# Nanobody variants against the bacterial ribonuclease VapC

Target, ribonuclease VapC: MILVDTSVWIDVFRRQHPLDLESLVPFDEIVVCLPVVQEILQGIGDESSYRVARNALLAMPTIESSMDDGVFLEAAQLFRAARRAGLTVRSSIECLIAACALRHDIPVLHSDRDFTALAKISALKAQRVRPSRSS

Starting nanobody, numbered sequentially along the chain: QVQLQESGGGLVQPGSSLRLSCAASGFTFDKYYMHWVRQAPGKGPEWVSIITRSGGTTNYATSVKGRFSISRDNPSKTLYLQMNSLRPEDSAVYYCARQAPLFDDDGTPLSFLDYRGQGTQVTVSS

Computed backbone of the complex, before any changes:
């Protein structure tokens, strides 16, 4: 199983030269977490589109669906560890996504250097994706 | 120029089957994830199903899983929905849609799906 970050979903669904996710990961191995679902949904302004997207995303396999205090405390510690190591993490939401992945011992597929930084100070398995020019 | 035309709806009895079709033109069909969405009178739209670009993977709303099957034929630019064991609550206008971009380059909020057709009416009545 692999947790696909928002940065990859944006690349998959871009207008020009979309990333061919099927060539990288079998679609049935993909999971999401609620912070990724939130990041996708918050960008949708139209209520009809929001409702449809919400239902489609929540039909995907979801890890940490109950999001207890343990995942938030681990996310806080990831942010603190990165700061102590002199690394910049731009948003607390990346730490939350990383915490979800760590608690389930699964890799994060991403195109965001913040996950590379988090992997340096944790057991996080982070796999960076480069956009492909071939379909 | 992007066109999606749904067909195959009708009036049927509970337990019947129908096969919906969606003819696509004006875009590179095999480069898009495709969806089915339905809307009953007085309700908001309800997502039904998704299929990947190649057709290799599908997913369904819980309400239709096991009864409906999405498929595509990329050479003919056609999307399908096989609906089995139809129930009165499946009555709706059915639309096909292509996956839209999540964000515009300028940060403008985007619609999740791109609808272009008039839909096809499915009515299941006792």

All structures and binding effects described here are computed estimates, and only experiments could confirm them.

## The CDR2 edge and the CDR3 contacts

Round 1 applied T57R/P101G to the starting nanobody, in which Thr57 of CDR2 lay against target Phe27 and Pro101 of CDR3 against target Arg15. The result was a large predicted loss. The complex could not be modelled reliably, and neither replacement was tested alone. Glycine may have loosened a loop that proline held in shape, or arginine may have fitted poorly beside the target's ring.

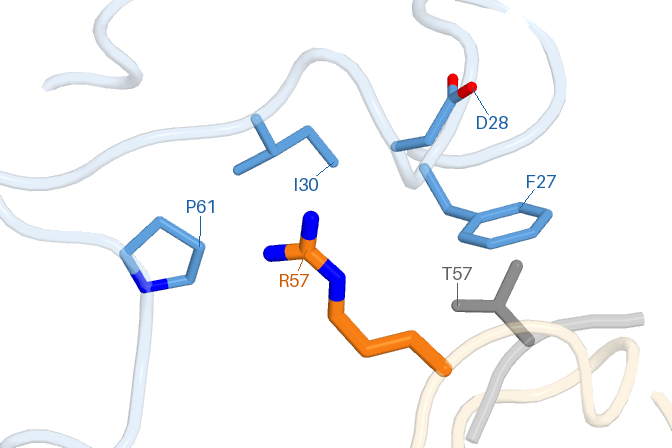
T57R near target Phe27, Asp28, Ile30 and Pro61, with the old side chain in gray, the new one in orange and target residues in blue. In every panel, a dashed line is a polar contact in that particular model; only those that persist from model to model count as bonds in the text.

Round 2 tried Q99N/F112Y. Binder Gln99 had touched target Phe13, while binder Phe112 had covered a helical patch made of target Ser49, Val52, Ala53 and Ala56. A large predicted loss followed, with no dependable pose. The shorter amide may have fallen out of reach, or the tyrosine hydroxyl may have been buried without a partner.

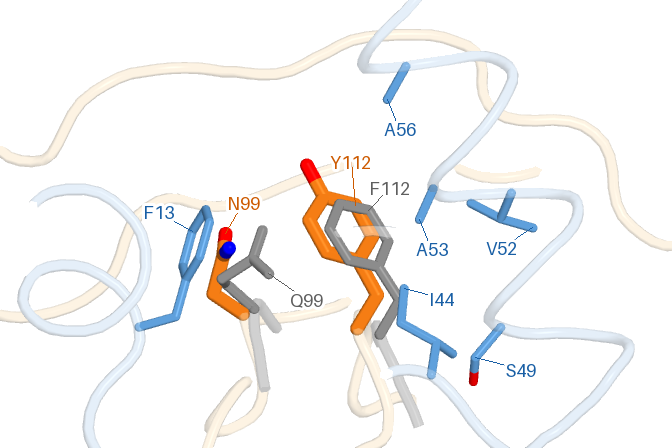
Q99N/F112Y with target Phe13, Ile44, Ser49, Val52, Ala53 and Ala56.

In round 3, F112L changed only the ring covering that helical patch. This also brought a large predicted loss. The binder's placement was uncertain, but since leucine is nonpolar too, the patch probably needed phenylalanine's size or flat shape as well as its hydrophobicity.

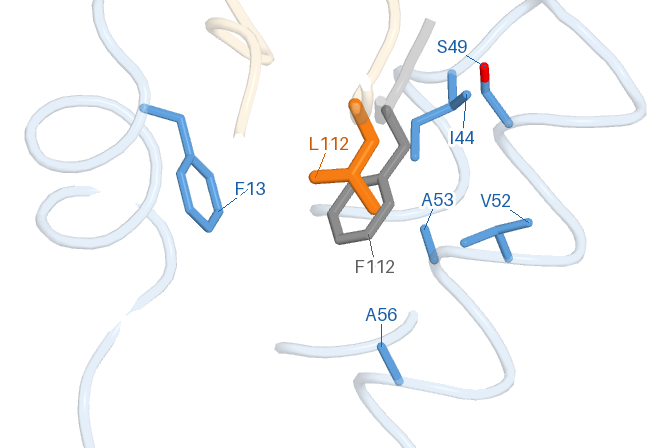
F112L with target Phe13, Ile44, Ser49, Val52, Ala53 and Ala56.

Round 4, Q99H, put a ring in place of the binder glutamine resting on target Phe13. The predicted loss was large, and no trustworthy contacts emerged. Histidine can stack with aromatic rings, but here it may have lacked the flexibility or hydrogen-bond geometry of glutamine.

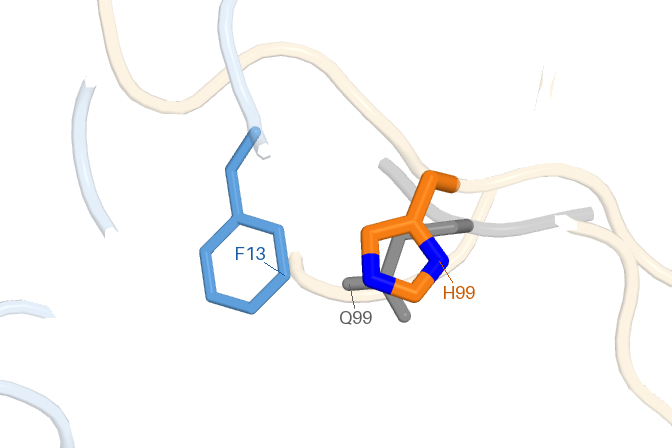
Q99H beside target Phe13.

Round 5 returned to the binder ring over target Val52 and its neighbours with F112I. It produced a large predicted loss and no settled pose. Together with the leucine result, this suggested that a smaller, branched side chain could not stand in for the broad aromatic face.

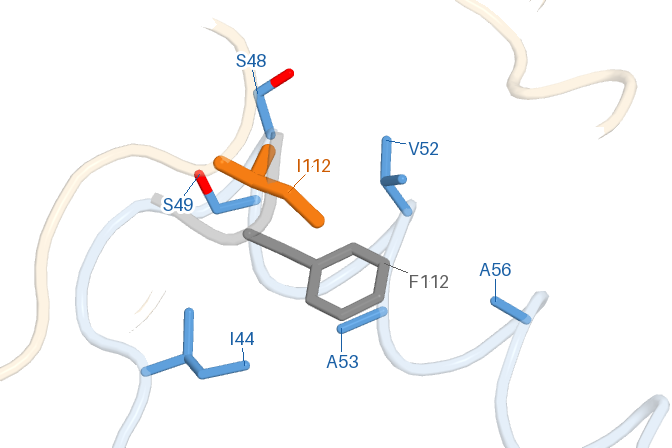
F112I with target Ile44, Ser48, Ser49, Val52, Ala53 and Ala56.

Round 6 combined S54G/P101N. Binder Ser54 had hydrogen-bonded to target Glu22 through both backbone and side chain, and binder Pro101 had leaned on target Arg15. The pair gave a large predicted loss, leaving no reliable structure to inspect. Removing the serine hydroxyl could have contributed, as could freeing the backbone that proline had constrained.

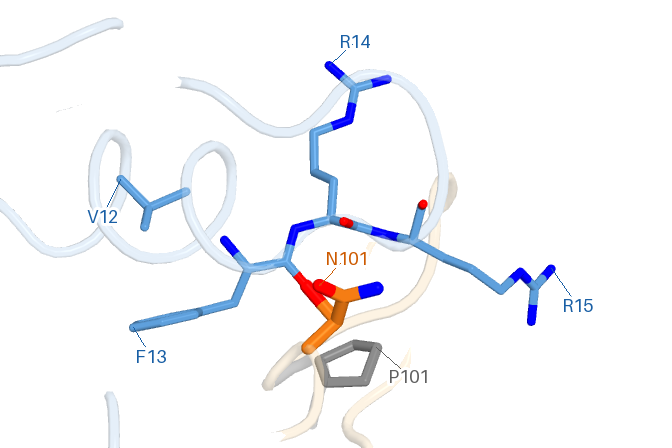
P101N near target Val12, Phe13, Arg14 and Arg15.

## The CDR2 turn and the middle of CDR3

Round 7 tested G56Y, at a binder glycine that only grazed target Glu22. Predicted binding was essentially unchanged, so the starting design remained the best design so far. Tyrosine made the same marginal contact, suggesting that its ring found little to engage. Elsewhere, the salt bridge between binder Asp104 and target Arg15 disappeared.

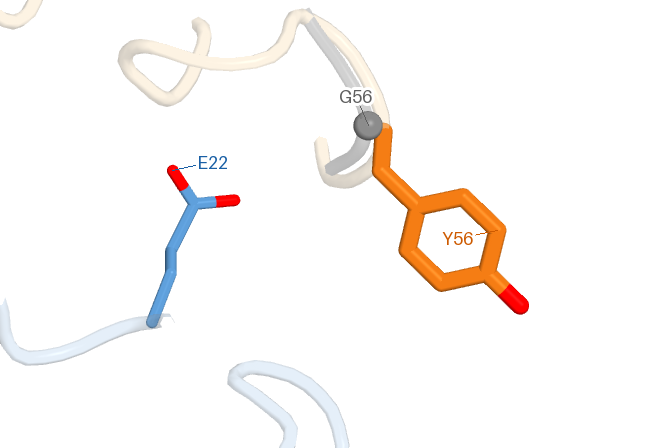
G56Y beside target Glu22.

Round 8 made L102E/F103W, where binder Leu102 had nestled against target Phe13 and Ile40, and binder Phe103 against target Ile10 and Gly43. The outcome was a predicted loss, without a credible pose. A carboxylate would probably be costly among those nonpolar residues, although the bulk of tryptophan may also have mattered.

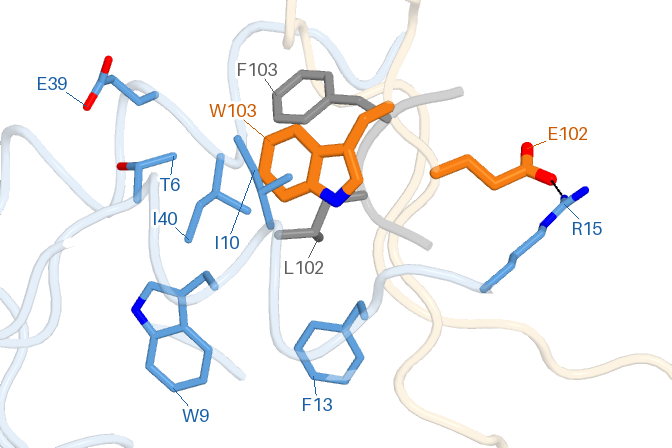
L102E/F103W among target residues including Trp9, Ile10, Phe13 and Ile40.

Round 9 used L102A alone to shorten the side chain that met target Phe13 and Ile40. It too ended in a predicted loss. Alanine kept no consistent contact, binder Phe103 now touched target Phe13, and binder Asp104 lost its salt bridge. The neighbouring ring apparently could not make up for the missing leucine.

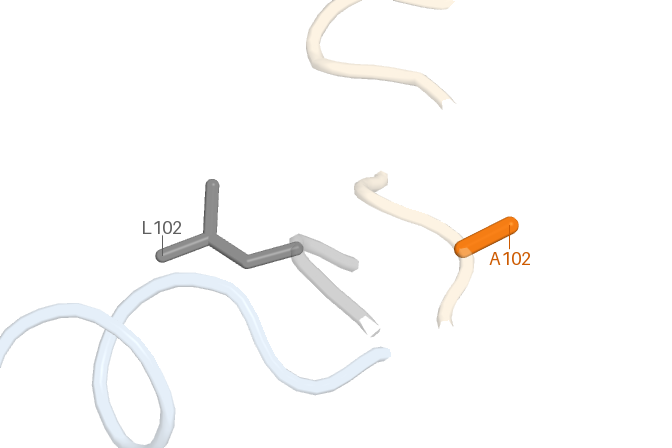
L102A, with the previous binder overlaid on the new pose and no target residue near enough to draw.

Round 10 paired G56N/T57Y, replacing the binder glycine near target Glu22 and the threonine on target Phe27. It delivered a predicted gain, and both replacements were carried forward in the best design so far. Binder Tyr57 kept the contact with target Phe27 and extended to target Asp28, whereas binder Asn56 still only brushed target Glu22. Wider coverage by the tyrosine ring was a plausible reason, but the two contributions were not separated.

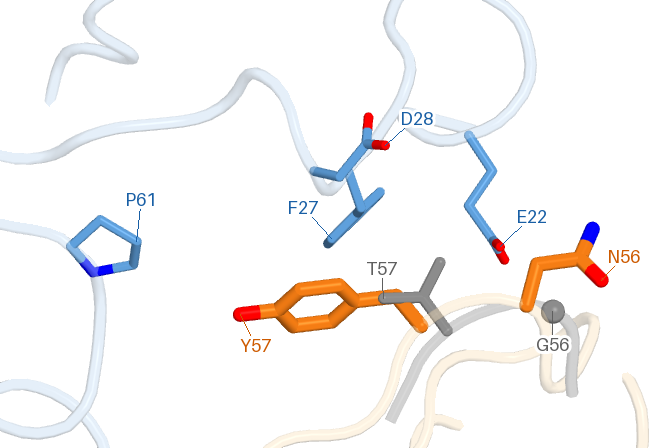
G56N/T57Y with target Glu22, Phe27, Asp28 and Pro61.

## Around target Phe13, Glu22 and Phe27

Round 11 added Y33V/N59W. Binder Tyr33 in CDR1 had spanned target Val12, Phe13 and Phe27, and binder Asn59 had touched target Ala59 and hydrogen-bonded to its backbone. Against the best design so far, this was a large predicted loss. The tryptophan reached target Phe27, Ala59 and Met60 without that bond, while the valine made no lasting contact. Other contacts rearranged, including loss of the backbone hydrogen bond from binder Arg53 to target Glu22. The added packing seemingly did not repay what the pair removed.

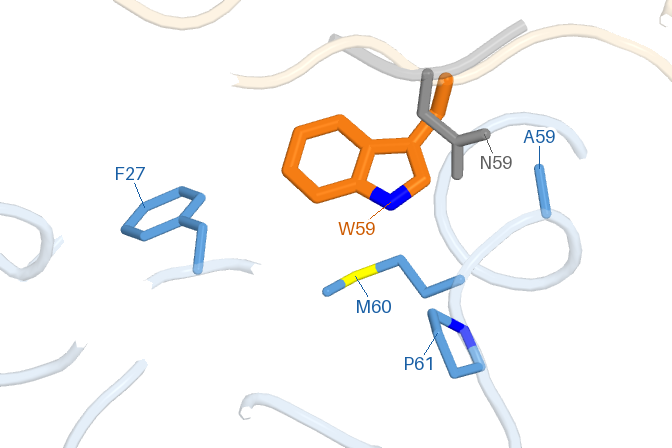
N59W with target Phe27, Ala59, Met60 and Pro61.

Round 12 tried L102P. By then binder Leu102 lay against target Trp9, Phe13 and Ile40 and shared a backbone hydrogen bond with that phenylalanine. A predicted loss resulted. Proline retained only target Ile40, and binder Tyr57 lost touch with target Asp28. Proline has no backbone NH to donate, but the earlier alanine result suggested that reduced nonpolar reach was also part of the cost.

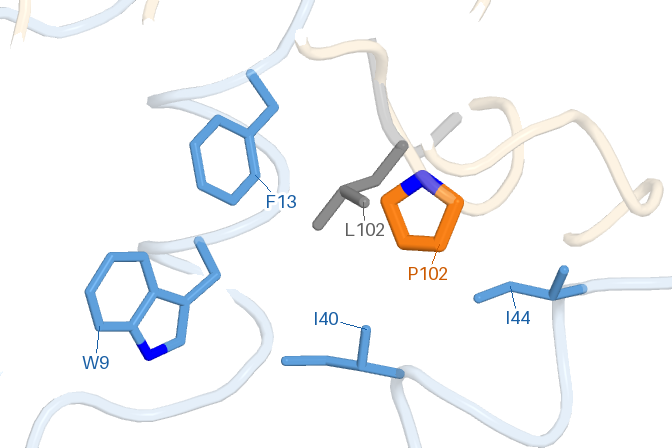
L102P with target Trp9, Phe13, Ile40 and Ile44.

In round 13, T52L replaced a binder threonine that sat against target Glu22 and Phe27 and hydrogen-bonded to the glutamate. It caused a large predicted loss. Leucine touched both residues but could not form the bond, and binder Leu102 lost contact with target Trp9. The target's carboxylate probably favored a small hydroxyl partner over a larger hydrocarbon.

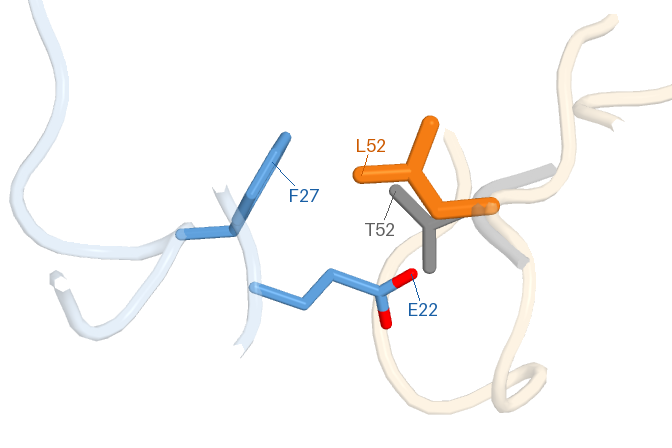
T52L beside target Glu22 and Phe27.

Round 14, Y33F, removed the hydroxyl from the binder ring spanning target Val12, Phe13 and Phe27. A predicted gain made this the best design so far. Phenylalanine preserved those contacts, and binder Arg53 picked up hydrogen bonds to the backbones of target Val12 and Leu19. On the other hand, binder Leu102 lost its backbone bond, and binder Arg98 came near the like-charged target Arg15. The nonpolar cluster likely suited a ring with no hydroxyl to strip of water.

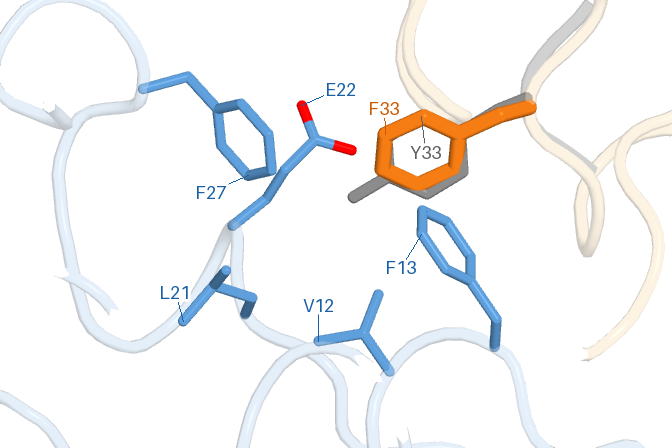
Y33F with target Val12, Phe13, Leu21, Glu22 and Phe27.

## The start of CDR3

Round 15 introduced A100M at a binder alanine that made only glancing contact with target Phe13. The predicted loss was large. Methionine found no stable contact, and the pose shifted. Binder Phe33 came away from target Val12 and Phe13, and binder Arg53 lost its bond to target Val12, although binder Leu102 reached target Ile44 and binder Asp104 regained its salt bridge. The longer side chain may have crowded the loop out of position.

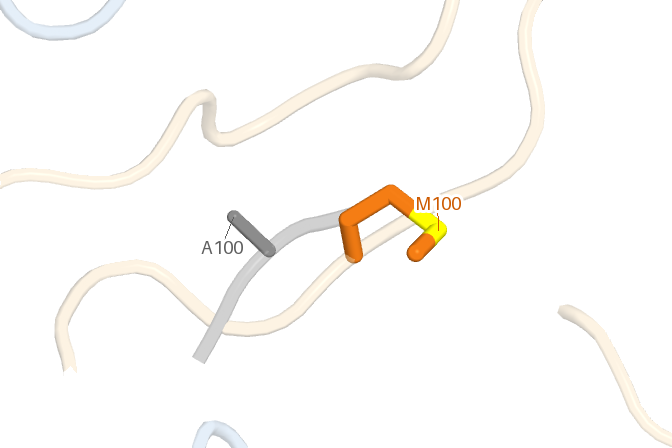
A100M, with no target residue close enough to be shown.

Round 16 removed the methyl group of the same alanine, at the fringe of target Phe13, with A100G. This yielded a predicted gain and was kept. Glycine itself still hardly met the target, but binder Asp104 formed its salt bridge with target Arg15 and binder Leu110 settled on target Gly43, while binder Asn59 lost its packing against target Ala59. Taken with the methionine result, this suggested that less bulk or more backbone freedom helped the rest of CDR3 to seat itself.

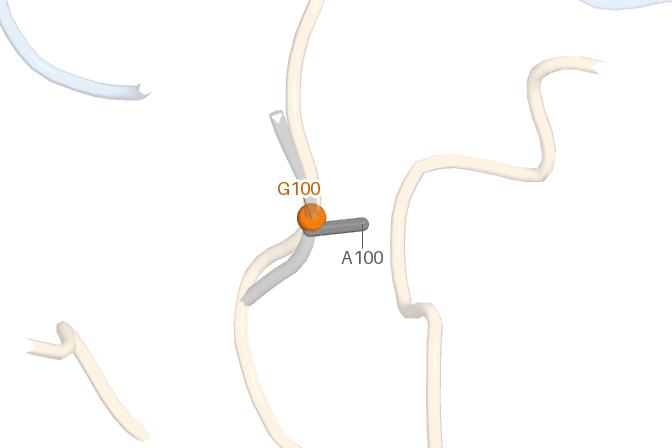
A100G, with no target residue within drawing distance.

## The interface as a whole

The best design overall carried Y33F/G56N/T57Y/A100G and showed a large predicted gain over the start, with a confidently modelled interface.

Final nanobody: QVQLQESGGGLVQPGSSLRLSCAASGFTFDKYFMHWVRQAPGKGPEWVSIITRSGNYTNYATSVKGRFSISRDNPSKTLYLQMNSLRPEDSAVYYCARQGPLFDDDGTPLSFLDYRGQGTQVTVSS

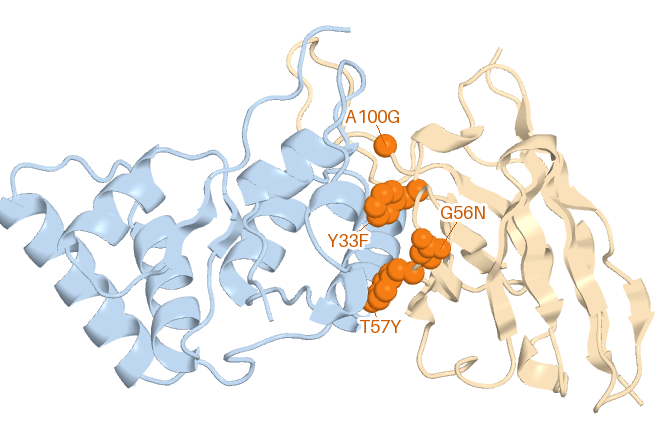
The final complex, with the target in pale blue, the binder in pale orange and the side chains that differ from the start as orange spheres.

The predictions favored well-fitted nonpolar side chains on two target surfaces. Around target Phe13, that meant phenylalanine at binder position 33 and leucine at 102, with binder Phe103 alongside on target Ile10. On the helix bearing target Val52, Ala53 and Ala56, it meant phenylalanine at binder position 112. Binder Leu113 and framework residues Val37, Pro45 and Trp47 also covered that helix, although they were never varied.

The favored polar contacts centred on target Glu22, held by the hydroxyls of binder Thr52 and Ser54 and by the CDR2 backbone. Binder Asn59 bonded to the backbone of target Ala59, and binder Asp104 paired with target Arg15, though one variant lost that pairing without evident cost. Binder Tyr57, tested only with Asn56, covered target Phe27 and Asp28. Early in CDR3, the predictions favored Gln99 and Gly100 and, less certainly, Pro101, which was replaced only in pairs.

They argued against aliphatic substitutes for binder Phe112, shorter side chains at 102, histidine at 99, bulk at 100, and a nonpolar residue at 52, where the target's glutamate appeared to need a hydrogen-bond donor.